Biochemist: Which surface of the target, a putative DNA binding protein from Enterobacterales, does this 92-residue minibinder cover? Here are the sequences.

Target: MNPERLKSARKTAKLSQEKLGVMAGIDEATARSRVSQYEKGFHTPSFELVKKFAMILNVPECYFYIVDDVFAAAVLQMYYTHQVPFLQHPDYEKLKQAEKLVDQLQKLIVELTNNSLR

Starting binder: QFFKDVDKVNIDRYEDDDDDDGASIYIEVGPGFPIQIEKKGDKLRLVATFYDENGELKDVVLEVPYEKGNLDDLSEAAIKELAKLILEKAEQ

Co-folded model of the target and the binder:
């Protein structure tokens, strides 16, 4: 798990280390210490705890495992906008057209199936 | 788990950026064995974290009276003595 991703997401959510830890179910007496350790890289949170952090911080779980800063930012942008990054790709119009064709074919298949059922 | 000489430890002082949690001191006695010290009202709270024999992460908490001063007033010698106290508790 990349500690910088946890710290960055926590600060964006404007949560203290203690508050994040308590919200994730860590005992109040140790919540600050545990989150601080994860952000310093002393220890790695379990995947179950990572899922709770992701939900609380409103980021995808994969964000915590991305080394490249530019790619991590792109993943967050896709997550918040519900848009795939290759939508800015030169082939976006072709992909959009292909999606429409797939939808039309699916509707035709349903129609043909209904006719064959009599 | 037996640790080397506590006198050869890394001591870091820092504050959380949002100030909600306040200042703390970290001591690393050995790899993966951090001890955090923070002031909670009229007490110091120490948390030592380590892997038990089953590979599970465990915490030990020790609170001691500290009515006057802040973390900046703790000498390196006092910090090392506090570290010894919680390590003894962790080895019970």
């Amino acid at each position: 798990m990349n500690p910088e991703r946890l710290k960055s997401a926590r600060k964006t959510a404007k949560l203290s280390q203690e508050k994040l830890g308590v919200m994730a179910g860590i005992d109040e007496a140790t919540a600050r210490s545990r989150v601080s350790q994860y952000e310093k890289g002393f220890h790695t949170p379990s995947f179950e705890l990572v899922k709770k952090f992701a939900m609380i911080l409103n980021v995808p779980e994969c964000y915590f495992y991305i080394v490249d800063d530019v790619f991590a930012a792109a993943v967050l942008q896709m997550y918040y906008t519900h848009q795939v990054p290759f939508l800015q790709h030169p082939d976006y119009e072709k992909l959009k057209q292909a999606e429409k064709l797939v939808d039309q074919l699916q509707k035709l298949i349903v129609e043909l199936t209904n006719n064959s059922l009599r | 788990q037996f640790f080397k000489d506590v006198d050869k430890v890394n001591i870091d002082r820092y504050e959380d950026d949002d100030d909600d949690d306040g200042a703390s001191i970290y001591i690393e006695v050995g790899p993966g064995f951090p001890i955090q010290i923070e002031k909670k009202g009229d007490k110091l709270r120490l948390v030592a974290t380590f892997y038990d024999e089953n590979g599970e992460l465990k915490d030990v908490v020790l609170e001691v009276p500290y009515e006057k001063g802040n973390l900046d007033d703790l000498s390196e010698a006092a910090i090392k003595e506090l570290a010894k106290l919680i390590l003894e508790k962790a080895e019970q």

Structural biologist: A mostly helical patch rich in charged and polar side chains. An acidic binder loop lies by the target's Arg10, Lys11 and Ser16, while the binder's strands cover the stretch from Glu28 to His43. Every structure and binding outcome here is computed, and none is measured.

Biochemist: Take the starting design as the parent. What does V47F, in strand 4, do?

Structural biologist: It is predicted to bind far worse. Val47 nestles against the target's Thr30 and Ser33, and with phenylalanine there the complex cannot be modelled reliably. The ring is probably too large for the space.

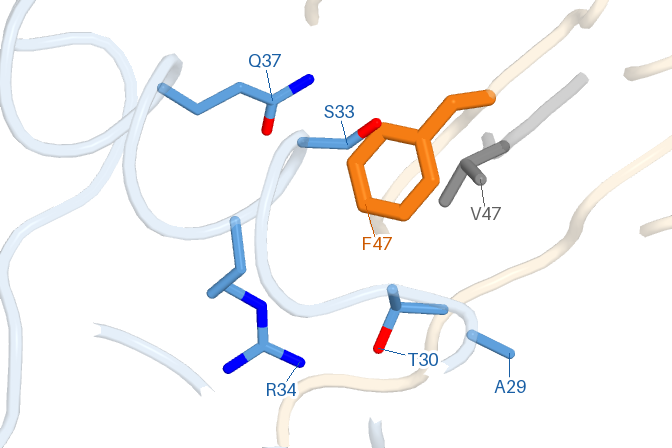
V47F beside the target's Thr30 and Ser33, with the old side chain gray, the new one orange and target residues blue. Only one of the repeated predictions is pictured each time, with dashes for its possible hydrogen bonds; the text counts only contacts that most of the models share.

Biochemist: And Y14F, in strand 1?

Structural biologist: That mutant is predicted to bind worse. Either ring rests against the target's Lys40, though elsewhere the binder's Asp20 leaves the target's Ser16. Only a hydroxyl is removed, and the contacts don't show why it matters.

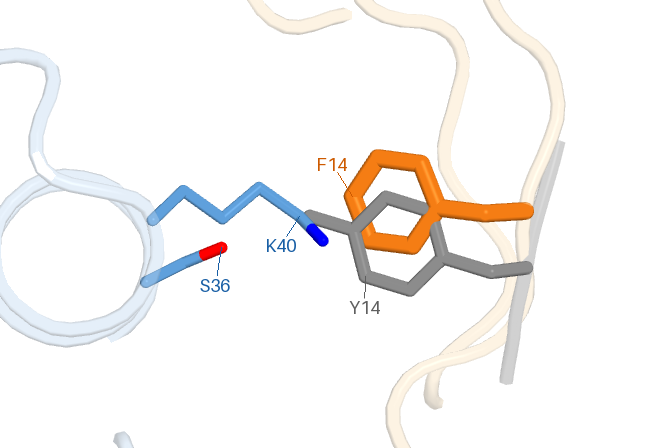
Y14F with the target's Ser36 and Lys40.

Biochemist: What about G22S+L57Y, in the acidic loop and strand 5?

Structural biologist: Predicted binding is far worse, with no dependable arrangement of the complex. In the parent, Gly22 hydrogen-bonds through its backbone to the target's Arg32, and Leu57 lies against the target's Arg34, Tyr38 and His43. Serine could restrict the loop, or tyrosine could crowd that site, but the pair doesn't tell us which.

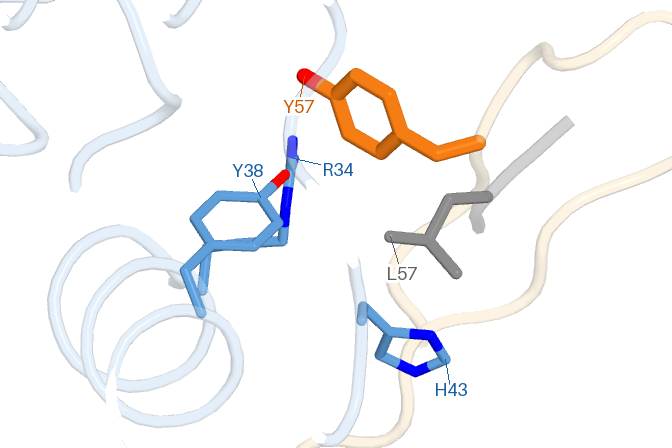
L57Y among the target's Arg34, Tyr38 and His43.

Biochemist: Does D18E, lengthening an acid in that loop, make a difference?

Structural biologist: It is predicted to bind about the same. The salt bridge moves from the target's Arg10 to its Lys11. With basic neighbors side by side, either length of acid seems able to find a partner. The parent stays as it is.

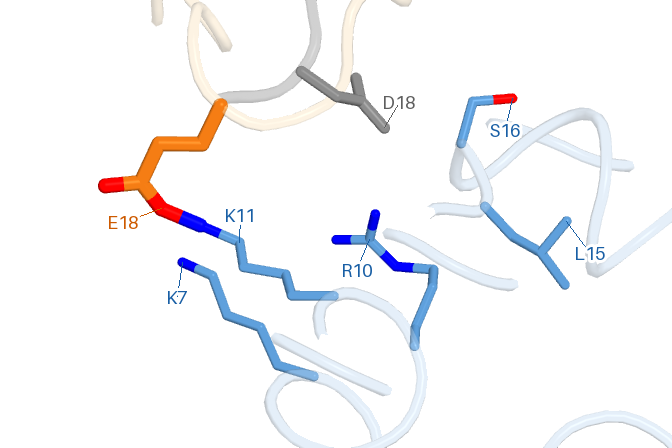
D18E near the target's Arg10 and Lys11.

Biochemist: How does A23P, at the end of the loop, fare?

Structural biologist: It is predicted to bind better and becomes the parent. Alanine and proline both only graze the target's Arg32. The binder's Asp18 gains contact with the target's Gln17, while Tyr14 and Gly32 of the binder lose contacts. Proline restricts the backbone, so it may help by holding the loop in a useful shape.

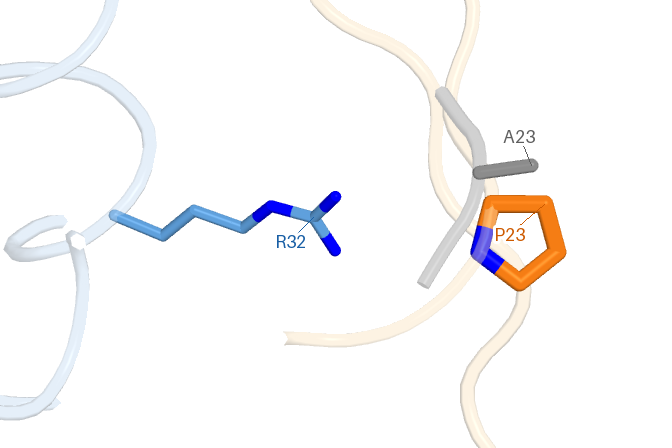
A23P next to the target's Arg32.

Biochemist: With Pro23 in place, what does P34H in strand 3 do?

Structural biologist: Predicted binding is essentially unchanged, so we keep Pro34. Histidine leans on the target's Phe42 just as proline does, and contacts elsewhere are both gained and lost. This spot apparently accepts either ring.

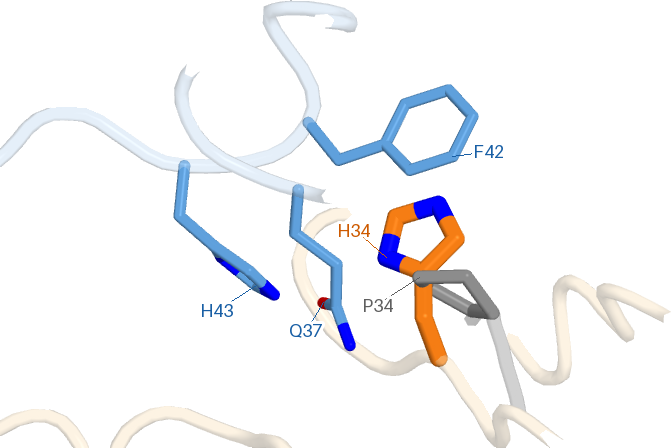
P34H with the target's Gln37, Phe42 and His43.

Biochemist: And Y14F+Q36E, in strands 1 and 3?

Structural biologist: The pair is predicted to bind worse. Phe14 meets the target's Lys40, and Glu36, like the glutamine, hydrogen-bonds to the target's Ser33. In the loop, however, Asp18 loses its salt bridge to the target's Arg10. Y14F alone was unfavorable in the earlier parent, so we can't assume the new charge is responsible.

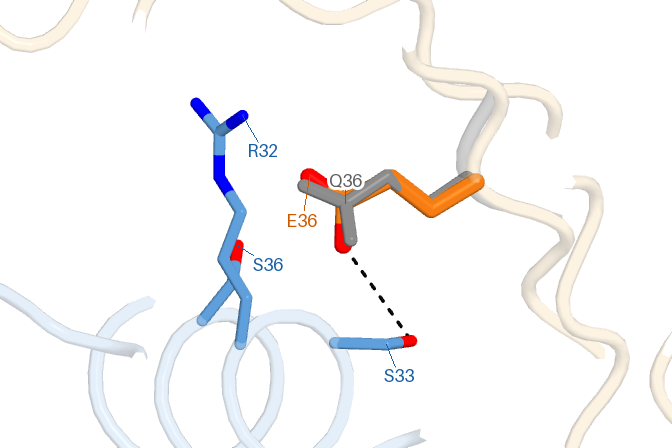
Q36E beside the target's Arg32, Ser33 and Ser36.

Biochemist: D20M takes a charge out of the loop. What happens?

Structural biologist: The mutant is predicted to bind about as well as the parent, which we retain. Asp20 forms salt bridges with the target's Arg10 and Lys11, whereas methionine lies along its Lys14, Leu15 and Ser16. The binder's Asp21 also gains a salt bridge to the target's Arg32. These new contacts may offset the lost ones.

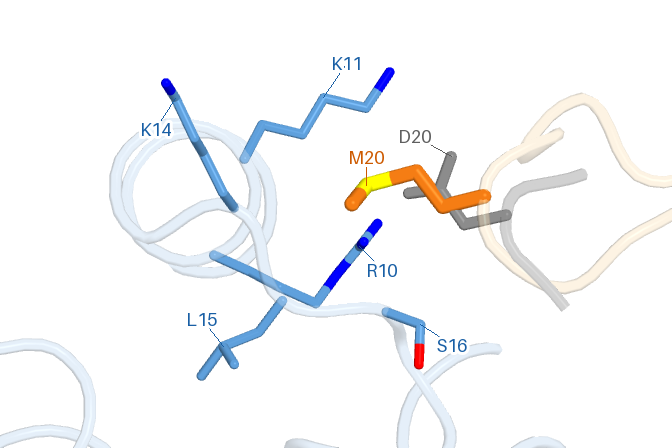
D20M among the target's Arg10, Lys11, Lys14, Leu15 and Ser16.

Biochemist: What about L57F, in strand 5?

Structural biologist: It is predicted to bind worse. Phenylalanine still touches the target's Arg34 and His43 and also reaches its Tyr38 and Thr44, but leucine's backbone hydrogen bond to Arg34 is gone. The ring may push the strand out of position, so touching more of the target need not mean a better fit.

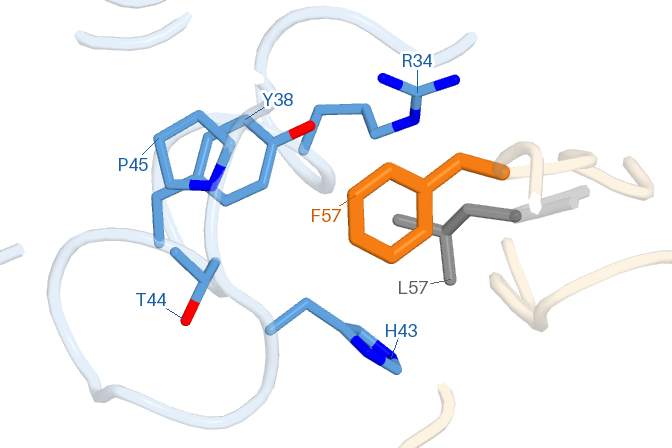
L57F against the target's Arg34, Tyr38, His43 and Thr44.

Biochemist: And P23S+S24V, side by side in the loop?

Structural biologist: Together they are predicted to bind worse. Both positions only brush the target's Arg32, before and after, but the binder's Asp16 loses a hydrogen bond to the target's Ser36, and its Asp18 leaves the target's Gln17. That fits the idea that proline shapes the loop, although the valine could also contribute.

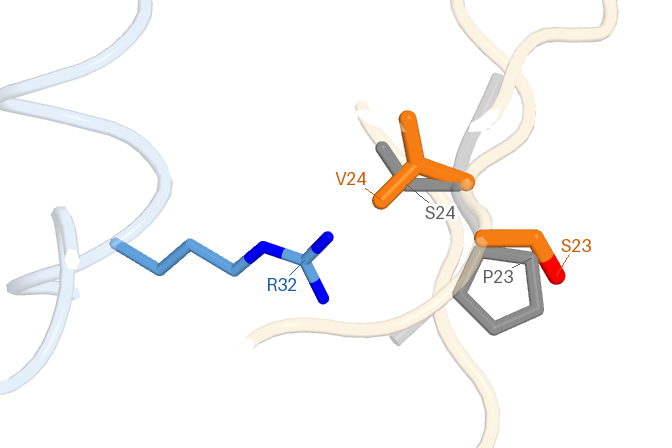
P23S+S24V near the target's Arg32.

Biochemist: E38Y swaps an acid for an aromatic in strand 3. How does it do?

Structural biologist: This one is predicted to bind better, and we carry it forward. Glu38 forms a salt bridge with the target's Arg32; tyrosine lies against that arginine instead, and the binder's Pro23 gains a backbone hydrogen bond to it. Aromatic rings pair well with arginine's flat, charged end, which may be worth more here than a salt bridge competing with water.

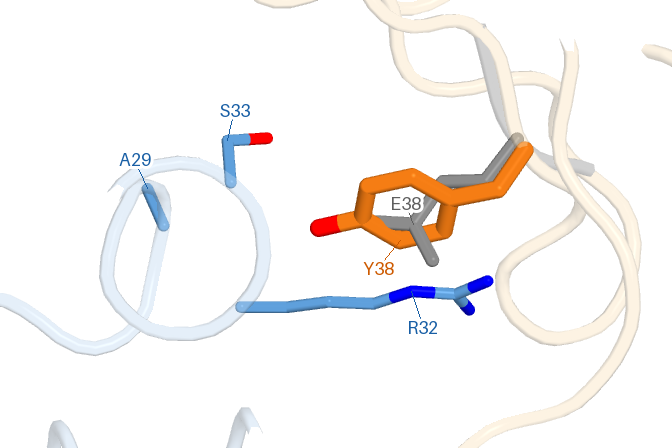
E38Y with the target's Ala29, Arg32 and Ser33.

Biochemist: What does D12E+T49I, in strands 1 and 4, do to that parent?

Structural biologist: The mutant is predicted to bind better and takes over as parent. Neither acid at position 12 keeps in touch with the target. Thr49 hydrogen-bonds to the target's Gln37, while isoleucine gives up that bond, fits against the target's Ser33, Arg34, Gln37 and His43, and makes a backbone hydrogen bond to His43. The binder's Asp16 also gains a salt bridge with the target's Lys40. Fuller nonpolar packing at 49 is the likely explanation, but neither change is tested alone.

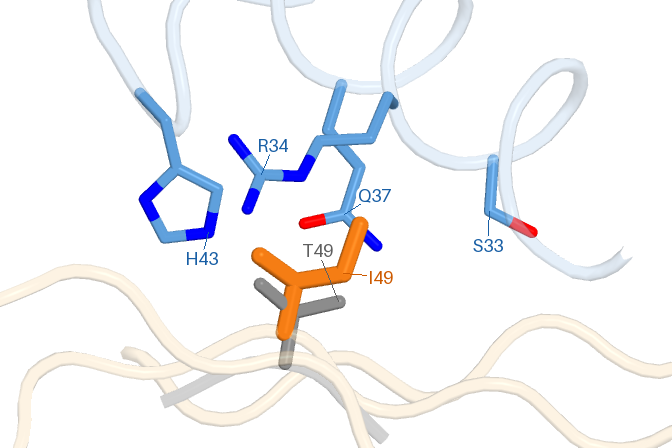
T49I among the target's Ser33, Arg34, Gln37 and His43.

Biochemist: And Y26F+F50Y, in strands 2 and 4?

Structural biologist: The prediction is for worse binding. Tyr26 hydrogen-bonds to the target's Ser36 and rests against its Gln37 and Lys40; phenylalanine keeps only the Lys40 contact. Position 50 hardly reaches the target's His43 with either ring. I suspect the missing hydroxyl at 26, though the effects aren't separated.

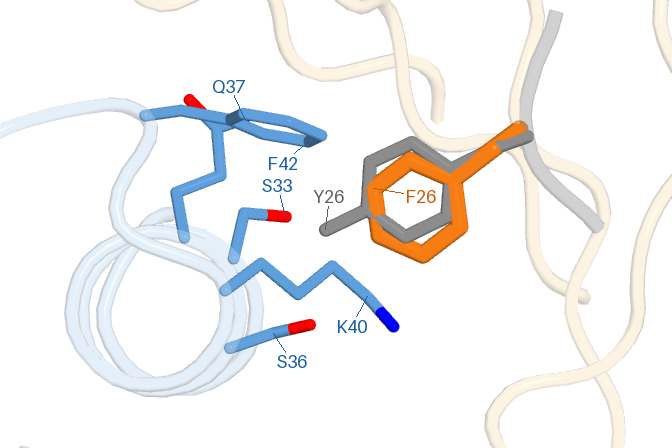
Y26F beside the target's Ser36, Gln37 and Lys40.

Biochemist: How about Y51V, further along strand 4?

Structural biologist: Predicted binding hardly moves, and Tyr51 stays. The tyrosine sits against the target's His43, which valine scarcely reaches. That contact seems dispensable, perhaps because the binder's Ile49 and Leu57 also cover the histidine.

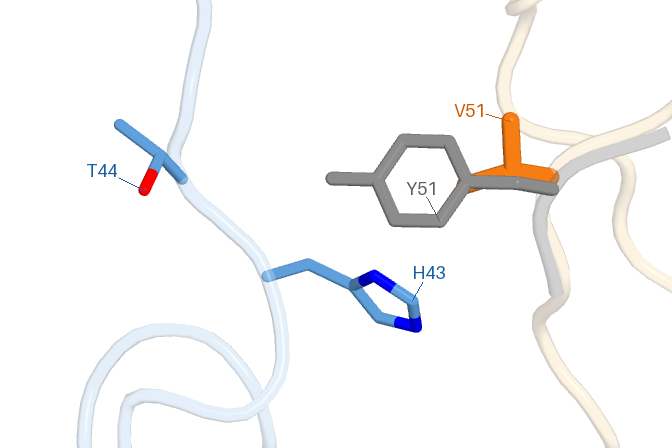
Y51V near the target's His43 and Thr44.

Biochemist: And G69K, in a later loop?

Structural biologist: It is predicted to bind much like the parent, so it isn't adopted. Neither glycine nor lysine makes a lasting contact with the target, which probably leaves the new charge little to act on.

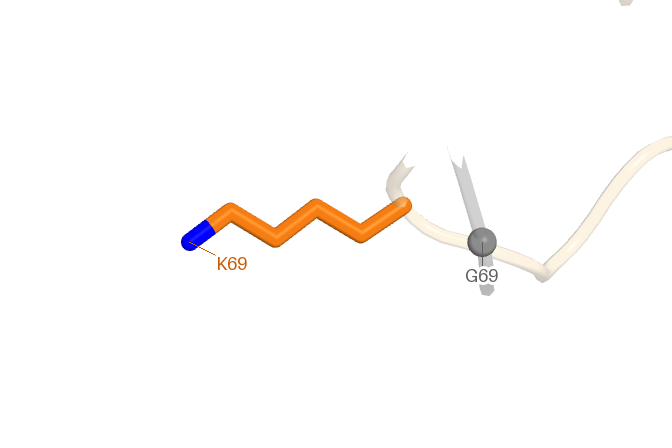
G69K, with no target residue near enough to be drawn.

Biochemist: What happens with D20E+Q36L, in the acidic loop and strand 3?

Structural biologist: That mutant is predicted to bind far worse. Glu20 lacks aspartate's salt bridges to the target's Arg10 and Lys11 and only skims its Ser16. Leu36 still touches the target's Ser33 but loses glutamine's hydrogen bond to it, and the binder's Asp16 parts from the target's Lys40. Methionine at 20 was tolerated in an earlier parent, so the lost bridges at that position may not be the whole story, and neither change can be singled out.

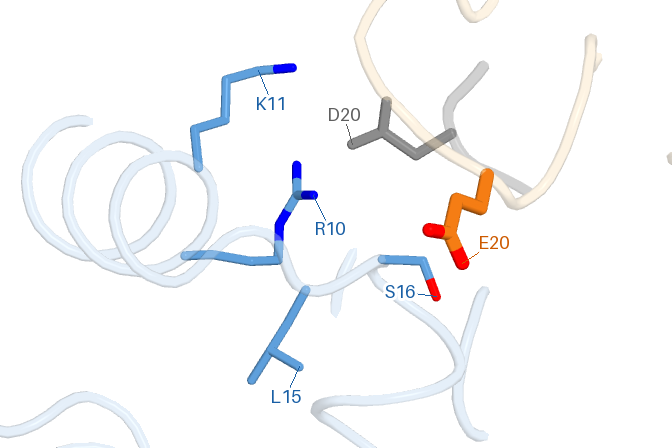
D20E with the target's Arg10, Lys11 and Ser16.

Biochemist: And D21N, turning a loop acid into an amide?

Structural biologist: It is predicted to bind worse. Asp21 sits near the target's Glu18, a possible repulsion, but it also hydrogen-bonds to the backbone of the target's Gln17 and Glu18. Asparagine keeps the bonds to the target's Ser16 and Arg32 and loses those to that backbone. A carboxylate is a strong acceptor for backbone NH groups, which probably outweighs the nearby negative charge.

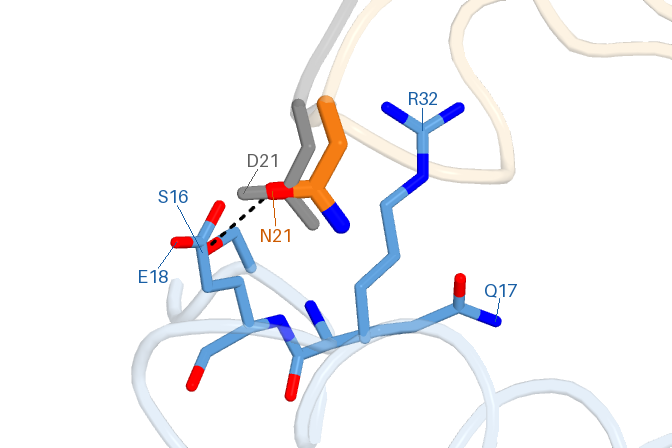
D21N among the target's Ser16, Gln17, Glu18 and Arg32.

Biochemist: What does L57Q, in strand 5, do?

Structural biologist: Binding is predicted to be worse. Leucine lies against the target's Arg34 and His43, while glutamine makes only glancing contact with its Arg34 and Tyr38. Taken with the aromatic mutants, this suggests the site prefers a nonpolar side chain of about leucine's size and shape.

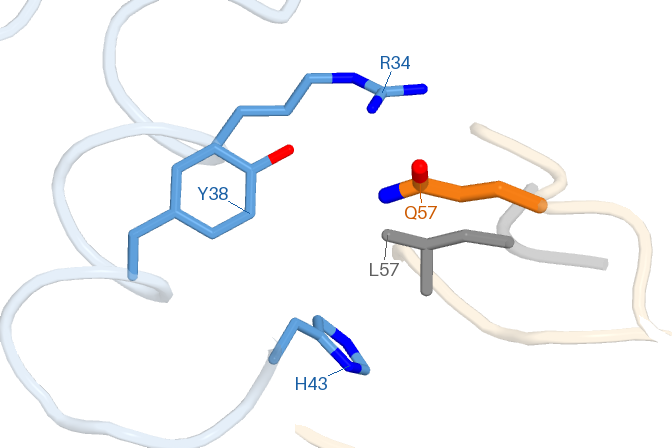
L57Q near the target's Arg34, Tyr38 and His43.

Biochemist: Which design comes out best overall?

Structural biologist: The one carrying D12E+A23P+E38Y+T49I. It is predicted to bind far better than the starting design, and its interface is modelled with confidence.

Final binder: QFFKDVDKVNIERYEDDDDDDGPSIYIEVGPGFPIQIYKKGDKLRLVAIFYDENGELKDVVLEVPYEKGNLDDLSEAAIKELAKLILEKAEQ

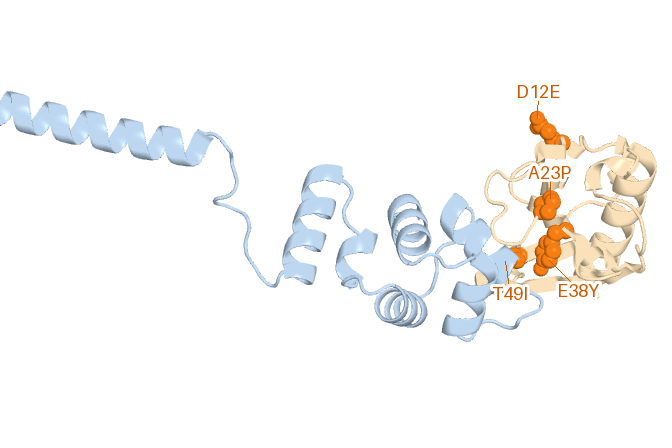
The final complex, with the target pale blue, the binder pale orange and the side chains that differ from the start as orange spheres.

Biochemist: So what does this target want from a binder?

Structural biologist: The predictions favor an acidic loop beside a closely fitted sheet. In the loop, the binder's Asp18 and Asp20 face the target's Arg10 and Lys11, with some room for substitution. Asp21 needs its carboxylate for the target's backbone at Gln17 and Glu18, and proline is preferred at 23.

On the sheet, they favor tyrosine at 38 against the target's Arg32, and moderately sized aliphatic side chains over the target's Thr30, Ser33, Arg34 and His43: Val47, Leu57 and probably Ile49. Tyr14 is worth keeping. So, on the weaker evidence of paired changes, are Tyr26 and Gln36, which hydrogen-bond to the target's Ser36 and Ser33. Binder positions 34, 51 and 69 tolerate the changes tried. The predictions argue against aromatic bulk at 47 or 57, glutamine at 57, asparagine at 21, and the combination D20E+Q36L.